An arginine at the end of a glycine-rich stretch of loop marked one edge of this site, beside a patch of aromatic and aliphatic side chains. The target was the Cupin type-1 domain of Globulin-1 S allele from Zea mays, and the binder was an 86-residue miniprotein. Nothing here was measured: structures and binding effects alike were computed.

Target sequence: YVFDRRSFRRVVRSEQGSLRVLRPFDEVSRLLRGIRDYRVAVLEANPRSFVVPSHTDAHCIGYVAEGEGVVTTIENGERRSYTIKQGHVFVAPAGAVTYLANTDGRKKLVITKILHTISVPGEFQFFFGPGGRNPESFLSSFSKSIQRAAYKTSSDRLE

Starting binder: MTISINEAKFLILLMESQYFGLSEEKVEDFMDLLSKQGKEISLDELKELLFFFLKNNNDYSDISKEDFDKIFFIFSDFLQTMKKYQ

Predicted structure:
Amino acid sequence: YVFDRRSFRRVVRSEQGSLRVLRPFDEVSRLLRGIRDYRVAVLEANPRSFVVPSHTDAHCIGYVAEGEGVVTTIENGERRSYTIKQGHVFVAPAGAVTYLANTDGRKKLVITKILHTISVPGEFQFFFGPGGRNPESFLSSFSKSIQRAAYKTSSDRLE
Amino acid sequence: MTISINEAKFLILLMESQYFGLSEEKVEDFMDLLSKQGKEISLDELKELLFFFLKNNNDYSDISKEDFDKIFFIFSDFLQTMKKYQ
Repeated sequence: YVFDRRSFRRVVRSEQGSLRVLRPFDEVSRLLRGIRDYRVAVLEANPRSFVVPSHTDAHCIGYVAEGEGVVTTIENGERRSYTIKQGHVFVAPAGAVTYLANTDGRKKLVITKILHTISVPGEFQFFFGPGGRNPESFLSSFSKSIQRAAYKTSSDRLE
Repeated sequence: MTISINEAKFLILLMESQYFGLSEEKVEDFMDLLSKQGKEISLDELKELLFFFLKNNNDYSDISKEDFDKIFFIFSDFLQTMKKYQ
């Protein structure tokens, strides 16, 4: 089995980046049901851009395919921050709030993710921040206004 | 630590959109309150002002100080990282 770009759906799109998620493996074939608990995703962030604080109900393993940056996790009040670069692997457990910075002025940051789903095989929810009362669904909560607020203001207002 | 009022407004818009989901009316009310603070505000002052505002909002009057402090830390930490790497 080989999956090309047509097997991915863009679940987050902004001026400064995107998140694409591979279709569920068991949607493709019953022969792949042995890995149905896993999802593959690709995060892209433009130079000097940021990914807002968020968490999932899936365990995340990230591989830095291109570029460099800083990943920060906040879990049970404990902040951990790491410089990451191409070839590095990092882990964000389910429920750990994570945010990201592309600290490079020229290179895109590309992170390939493996998500290990816990509750329903191949299903996960993406939550902004620590979770909350935001009424929008997973798909509709990735609005242009949220993405513009996070990315545009970081370039225009913080200096 | 102090931030500009424009940075404080950005932080509140981020927290509103990402966690609280306040109505446009409530956001405007808080932005008016912020505008009265002058050109700058400390993060501690902003935290207390927002907590007071939320406690007087029926949708959030039951938020604990402990939970609020955790949420505010997450987003203020993110803001400080954005400022550092601009």

The binder's fourth helix lay across the target's strands, while its first helix and a loop met the region around the target's Arg133. Each step swapped one or two binder residues and was compared with the reference, the best design up to then.

The first step combined D77V and L79N. The binder's Asp77 had formed a salt bridge with the target's Arg79 and hydrogen-bonded to Tyr99, whereas Leu79 had no steady contact. With these swaps, the target was predicted to be held far more weakly, and no reliable pose emerged. Valine could not replace the carboxylate, a likely cause, though losing Leu79 may also have unsettled the helix.

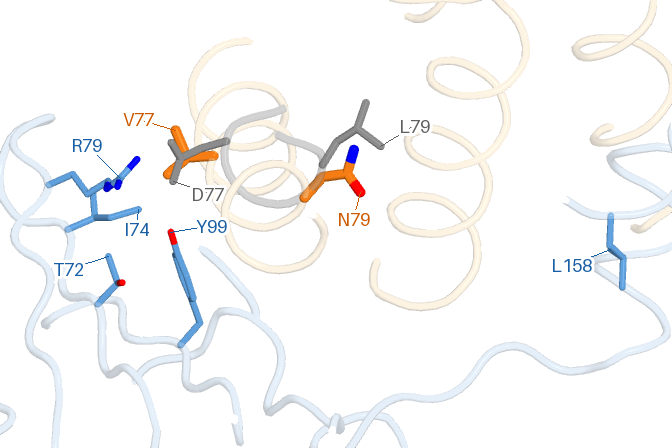
D77V and L79N near the target's Arg79 and Tyr99, with old side chains gray, new ones orange and target residues blue. Only one of the repeated predictions is pictured each time, with dashes for its possible hydrogen bonds; some don't hold up in repeat predictions, and the text doesn't count them.

Next came L14K with F78N. The binder's Leu14 had only grazed the target's Val52, but Phe78 had rested against Phe50, Val51, Val52, Pro53 and Tyr99. Against the reference, the pair was computed to be far worse. The binder could not be placed with confidence, plausibly because asparagine suited that nonpolar patch poorly, although the lysine may have contributed.

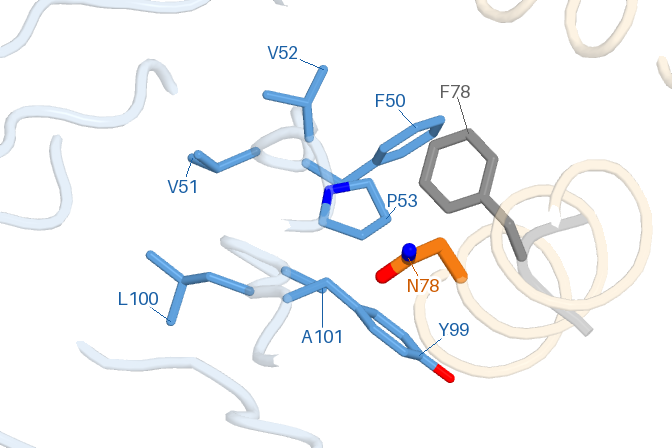
F78N among the target's Phe50, Val52, Pro53 and Tyr99.

F78H then changed the same phenylalanine alone. The prediction read as a large loss in affinity, again without a dependable pose. Histidine kept a flat ring, but a smaller, more polar one, which suggested that the patch needed hydrophobic bulk as well as aromatic shape.

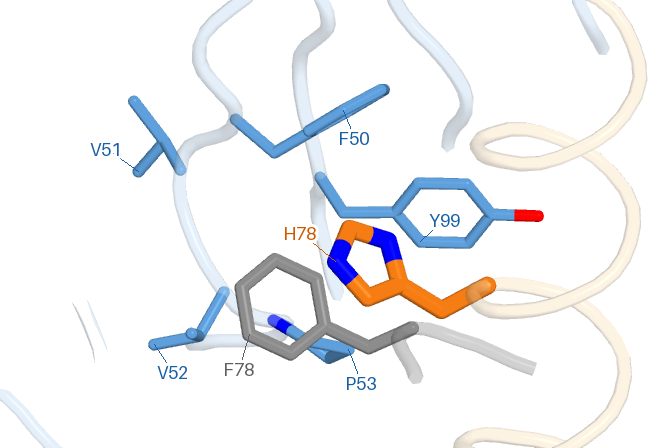
F78H beside the target's Phe50, Pro53 and Tyr99.

Y19Q replaced a first-helix tyrosine that had lain along the target's Pro130, Gly131 and Gly132, with a backbone hydrogen bond to Arg133. The swap rendered the binder more potent in the model and entered the reference. Gln19 lay against Arg133, and the pose shifted: the binder's Ser17 reached the target's Phe128, Gln18 bonded to that residue's backbone, and Phe75 met Gly129. A slimmer side chain may have let the loop settle more comfortably.

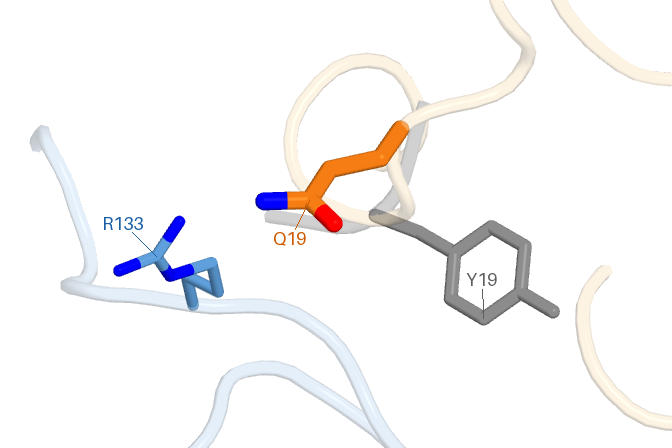
Y19Q beside the target's Arg133, with the old binder laid onto the new pose.

D67E was paired with F75Y. The binder's Asp67 had made no lasting contact, and Phe75 had touched the target's Pro53 and Gly129. With both, a tighter hold was predicted, and they were kept. In another shift of pose, Glu67 and the binder's Asp62 formed salt bridges with Arg133, while Tyr75 retained its packing and hydrogen-bonded to the Gly129 backbone. The longer acid or the added hydroxyl could each have helped.

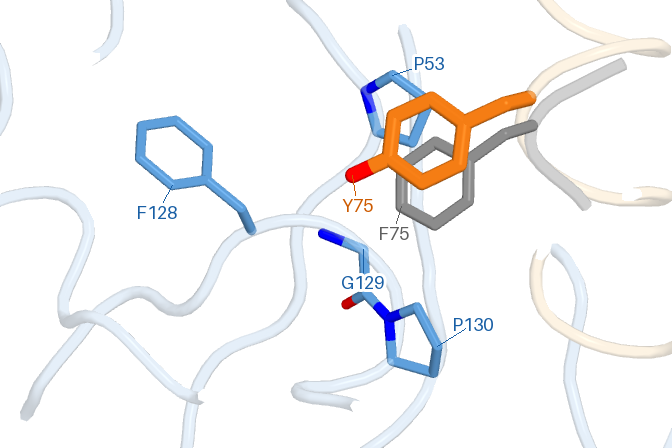
F75Y near the target's Pro53, Phe128 and Gly129.

E7S and I63L followed. The binder's Glu7 had no regular partner, and Ile63 had leaned on the target's Arg133. The computed comparison came out better, making this the reference. Leu63 stayed on Arg133, while Ser7 and the binder's Lys83 bonded to the backbone of the target's Glu159. Removing an acid near that glutamate may have eased the approach, though neither swap was tested alone. The Glu67 packing and Tyr75 hydrogen bond from the previous step faded, so neither seemed essential.

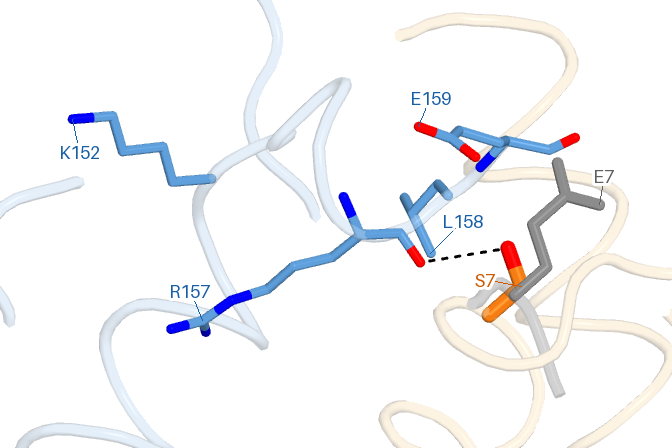
E7S near the target's Leu158 and Glu159.

Y75R exchanged the ring lying on the target's Pro53 and Gly129 for a flexible, charged chain. Affinity was expected to fall sharply. Arg75 bonded to the backbone of the target's Phe128, but the pose moved and the binder's Ser4 and Ser7 left Glu159. The new bond apparently could not replace a ring stacked on proline.

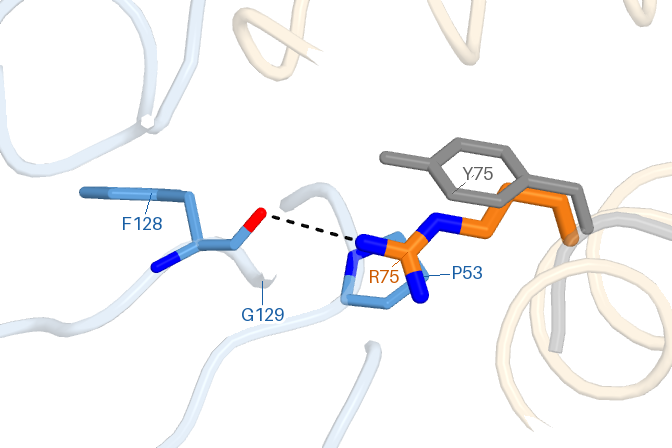
Y75R near the target's Pro53, Phe128 and Gly129.

In Y60D with K83V, the outgoing tyrosine had touched the target's Arg133, and the lysine had contacted Leu158 and the Glu159 backbone. The pair left predicted potency about the same, and the reference stood. Asp60 formed a salt bridge with Arg133, while Val83 kept Leu158 but lost the hydrogen bond. Gains and losses may have cancelled, or both positions may have been tolerant.

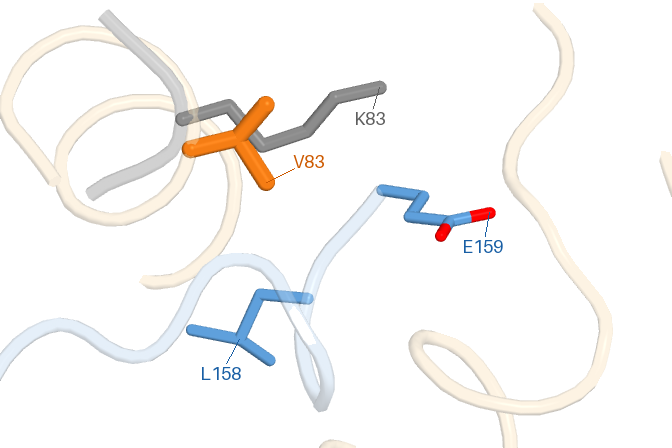
K83V beside the target's Leu158 and Glu159.

F78V returned to the phenylalanine in the patch around the target's Phe50 and Pro53. With valine there, the modelled grip was far weaker. Val78 still touched Phe50, Pro53 and Tyr99 but no longer reached Val51 or Val52. Taken with histidine, this implied that the position needed both size and nonpolar character.

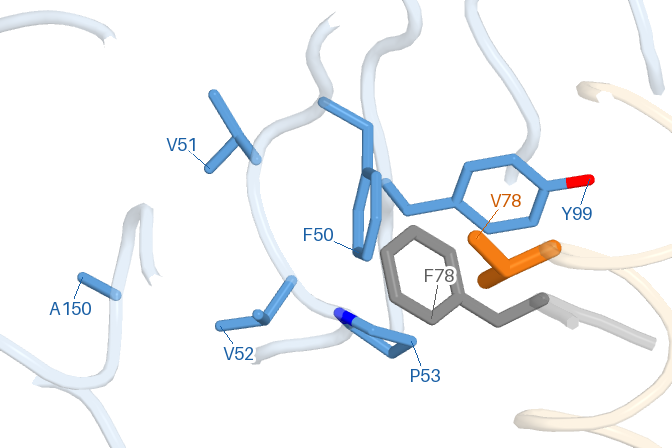
F78V among the target's Phe50, Val51, Val52, Pro53 and Tyr99.

Y85M altered a tyrosine that had rested on the target's Phe50, Val70 and Thr103, with a backbone hydrogen bond to Arg48. It compared far worse with the reference in the calculation. Met85 preserved that bond and traded Val70 for Ala101, while the binder's Gln86 lost its bond to Leu158. A flexible chain probably filled this surface less well than a broad, rigid tyrosine.

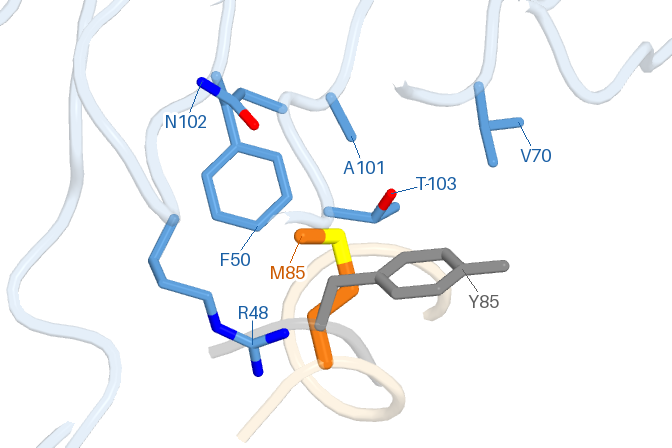
Y85M near the target's Arg48, Phe50, Val70 and Ala101.

L63K with Y85F changed that tyrosine again, along with the leucine on the target's Arg133. The forecast was a steep drop in affinity. Phe85 kept Arg48, Val70 and Thr103 but lost Phe50. Lys63 found no stable partner, and the binder's Tyr60 packing and Asp62 salt bridge at Arg133 disappeared. Repulsion between lysine and arginine was plausible, but the missing hydroxyl could also have mattered.

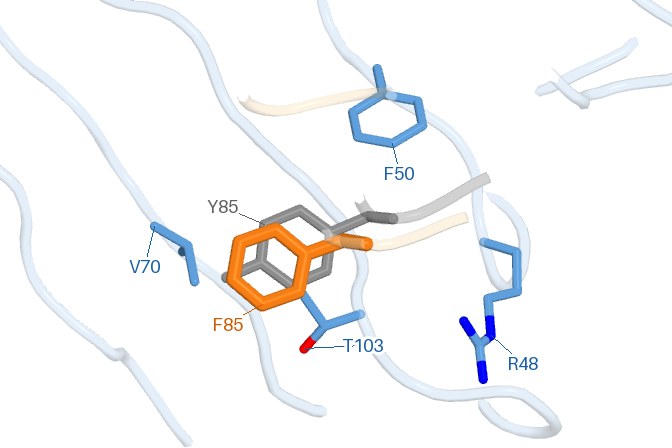
Y85F near the target's Phe50, Val70 and Thr103.

F73N removed a ring that had lain against the target's Ile74. This made the binder less potent, by prediction. Asn73 held no steady contact, so the cost probably reflected lost hydrophobic cover for the isoleucine.

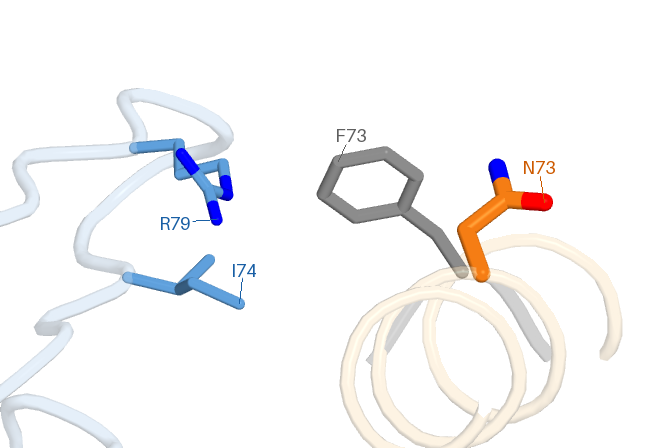
F73N near the target's Ile74 and Arg79.

L63E and Y85E put acids in place of the leucine on the target's Arg133 and the tyrosine on Phe50, Val70 and Thr103. The target was expected to be held much more loosely. Glu85 lost Val70 and the bond to Arg48. Glu63 did not engage Arg133, and the binder's Asp62 lost its salt bridge. Neither charge at position 63 had found a partner, although both had arrived with a swap at 85 that could explain the decline.

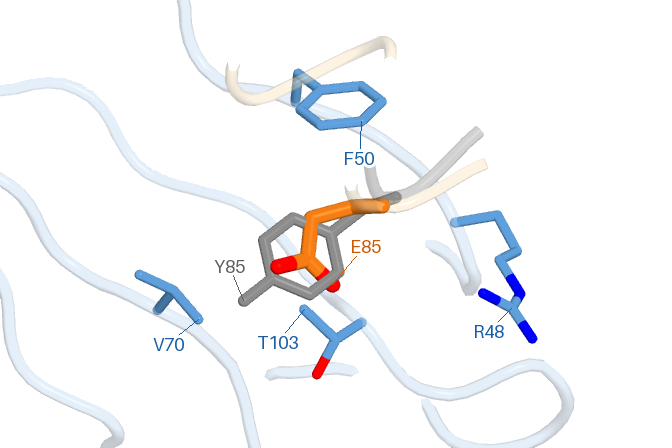
Y85E near the target's Arg48, Phe50 and Val70.

E67R came with Y75W. The binder's Glu67 by now only brushed the target's Arg133, and Tyr75 lay on Pro53 and Gly129. The modelled result was worse than the reference. Arg67 bonded to the backbone of the target's Gly131, and Trp75 kept Pro53 but exchanged Gly129 for Val52. Either the larger ring or a positive charge near Arg133 may have disturbed the fit.

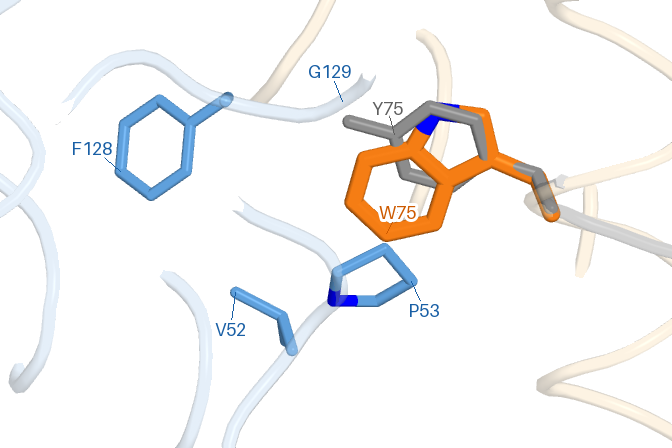
Y75W near the target's Val52, Pro53 and Gly129.

S4R replaced a small residue touching the target's Glu159. The calculation pointed to a large loss in affinity. Arg4 did form a salt bridge with Glu159, but the binder's Ser7 lost its bond there, Lys83 left Leu158, and Leu63 left Arg133. An exposed ion pair was apparently a poor exchange for the existing fit.

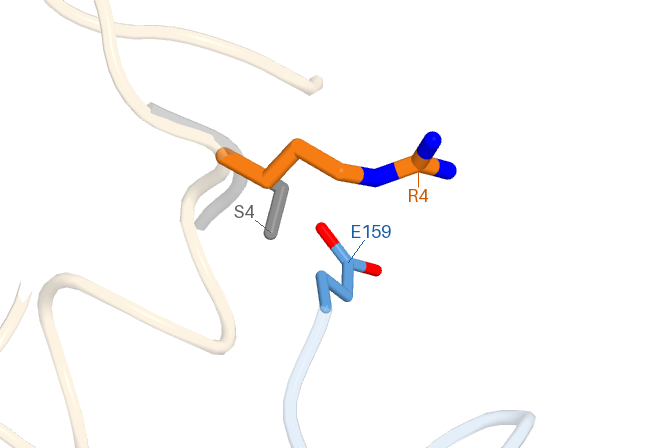
S4R beside the target's Glu159.

S7I and Y75H changed the serine bonded to the target's Glu159 backbone and the tyrosine on Pro53 and Gly129. Together they rendered the binder far less potent in the model. Ile7 touched Leu158 and Glu159 without the hydrogen bond, and His75 only skimmed the tyrosine's partners. The lost hydroxyl at 7 and the smaller ring at 75 were both credible causes.

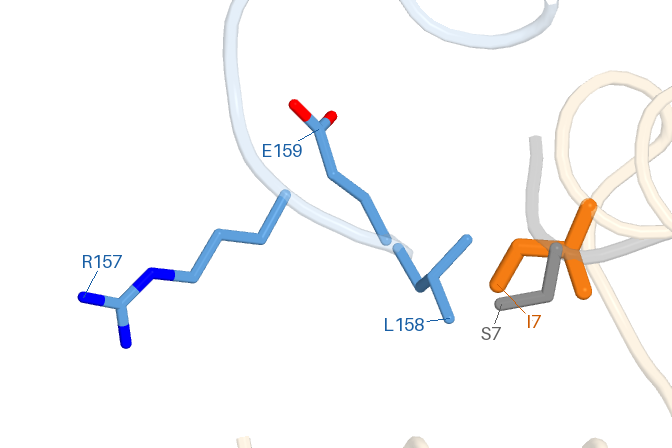
S7I near the target's Leu158 and Glu159.

S7V with M82P replaced that serine again, plus a methionine resting on the target's Phe50 and Leu158. A far weaker hold was predicted, with no trustworthy pose. Proline lacks the amide hydrogen that a helix uses and probably distorted the fourth helix, while valine could not supply serine's side-chain hydrogen bond.

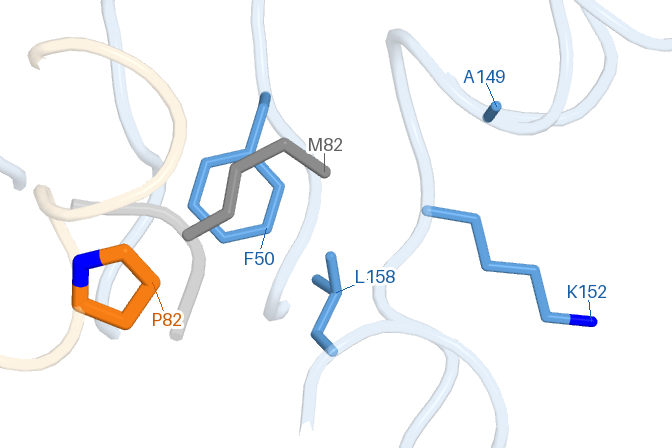
M82P near the target's Phe50 and Leu158, with the variant laid onto the earlier design's pose.

Y60R and F73H changed the rings that had touched the target's Arg133 and Ile74, respectively. The pair was computed to be worse than the reference. Arg60 still touched Arg133 but brought like charges together, and His73, like asparagine before it, made no lasting contact. Both could have contributed.

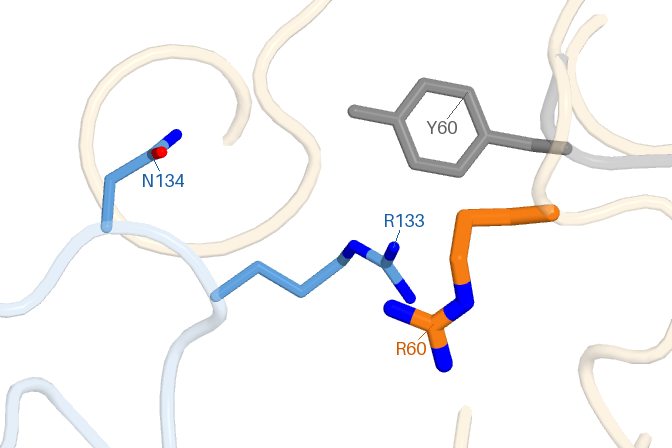
Y60R near the target's Arg133 and Asn134.

The best design was therefore the reference from the sixth step, carrying E7S, Y19Q, I63L, D67E and F75Y. Its interface was confidently modelled, and it was predicted to bind far better than the start.

Final binder: MTISINSAKFLILLMESQQFGLSEEKVEDFMDLLSKQGKEISLDELKELLFFFLKNNNDYSDLSKEEFDKIFFIYSDFLQTMKKYQ

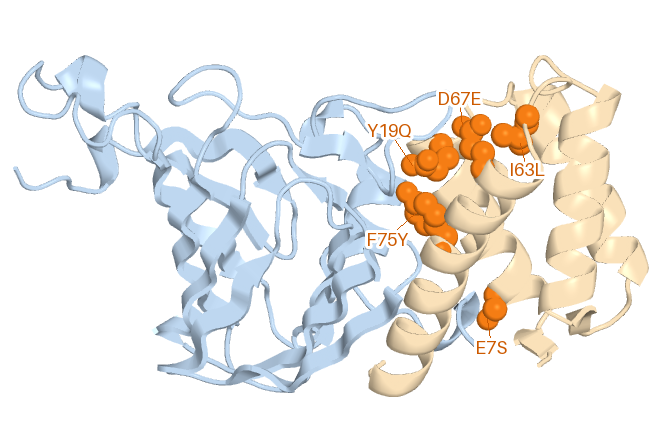
The final complex, with the target pale blue, the binder pale orange and side chains that differ from the start as orange spheres.

Above all, the predictions favored large aromatic side chains on the binder's fourth helix: Phe78 in the patch around the target's Phe50 and Pro53, Tyr85 over Val70 and Thr103, Tyr75 on Pro53 and Gly129, and Phe73 against the target's Ile74. The binder's Asp77, paired with Arg79 and Tyr99, and Met82, on Phe50 and Leu158, also appeared worth keeping, though each was changed only in a pair.

Around the target's Arg133 loop, the predictions favored glutamine over tyrosine at binder position 19, in a design with an acid at 62 and leucine at 63. Near the target's Glu159, they favored small serines at binder positions 4 and 7. They argued against shrinking the aromatic anchors or making them polar or charged, against proline in the fourth helix, and probably against positive charge near Arg133. A new salt bridge that displaced existing contacts brought no predicted gain.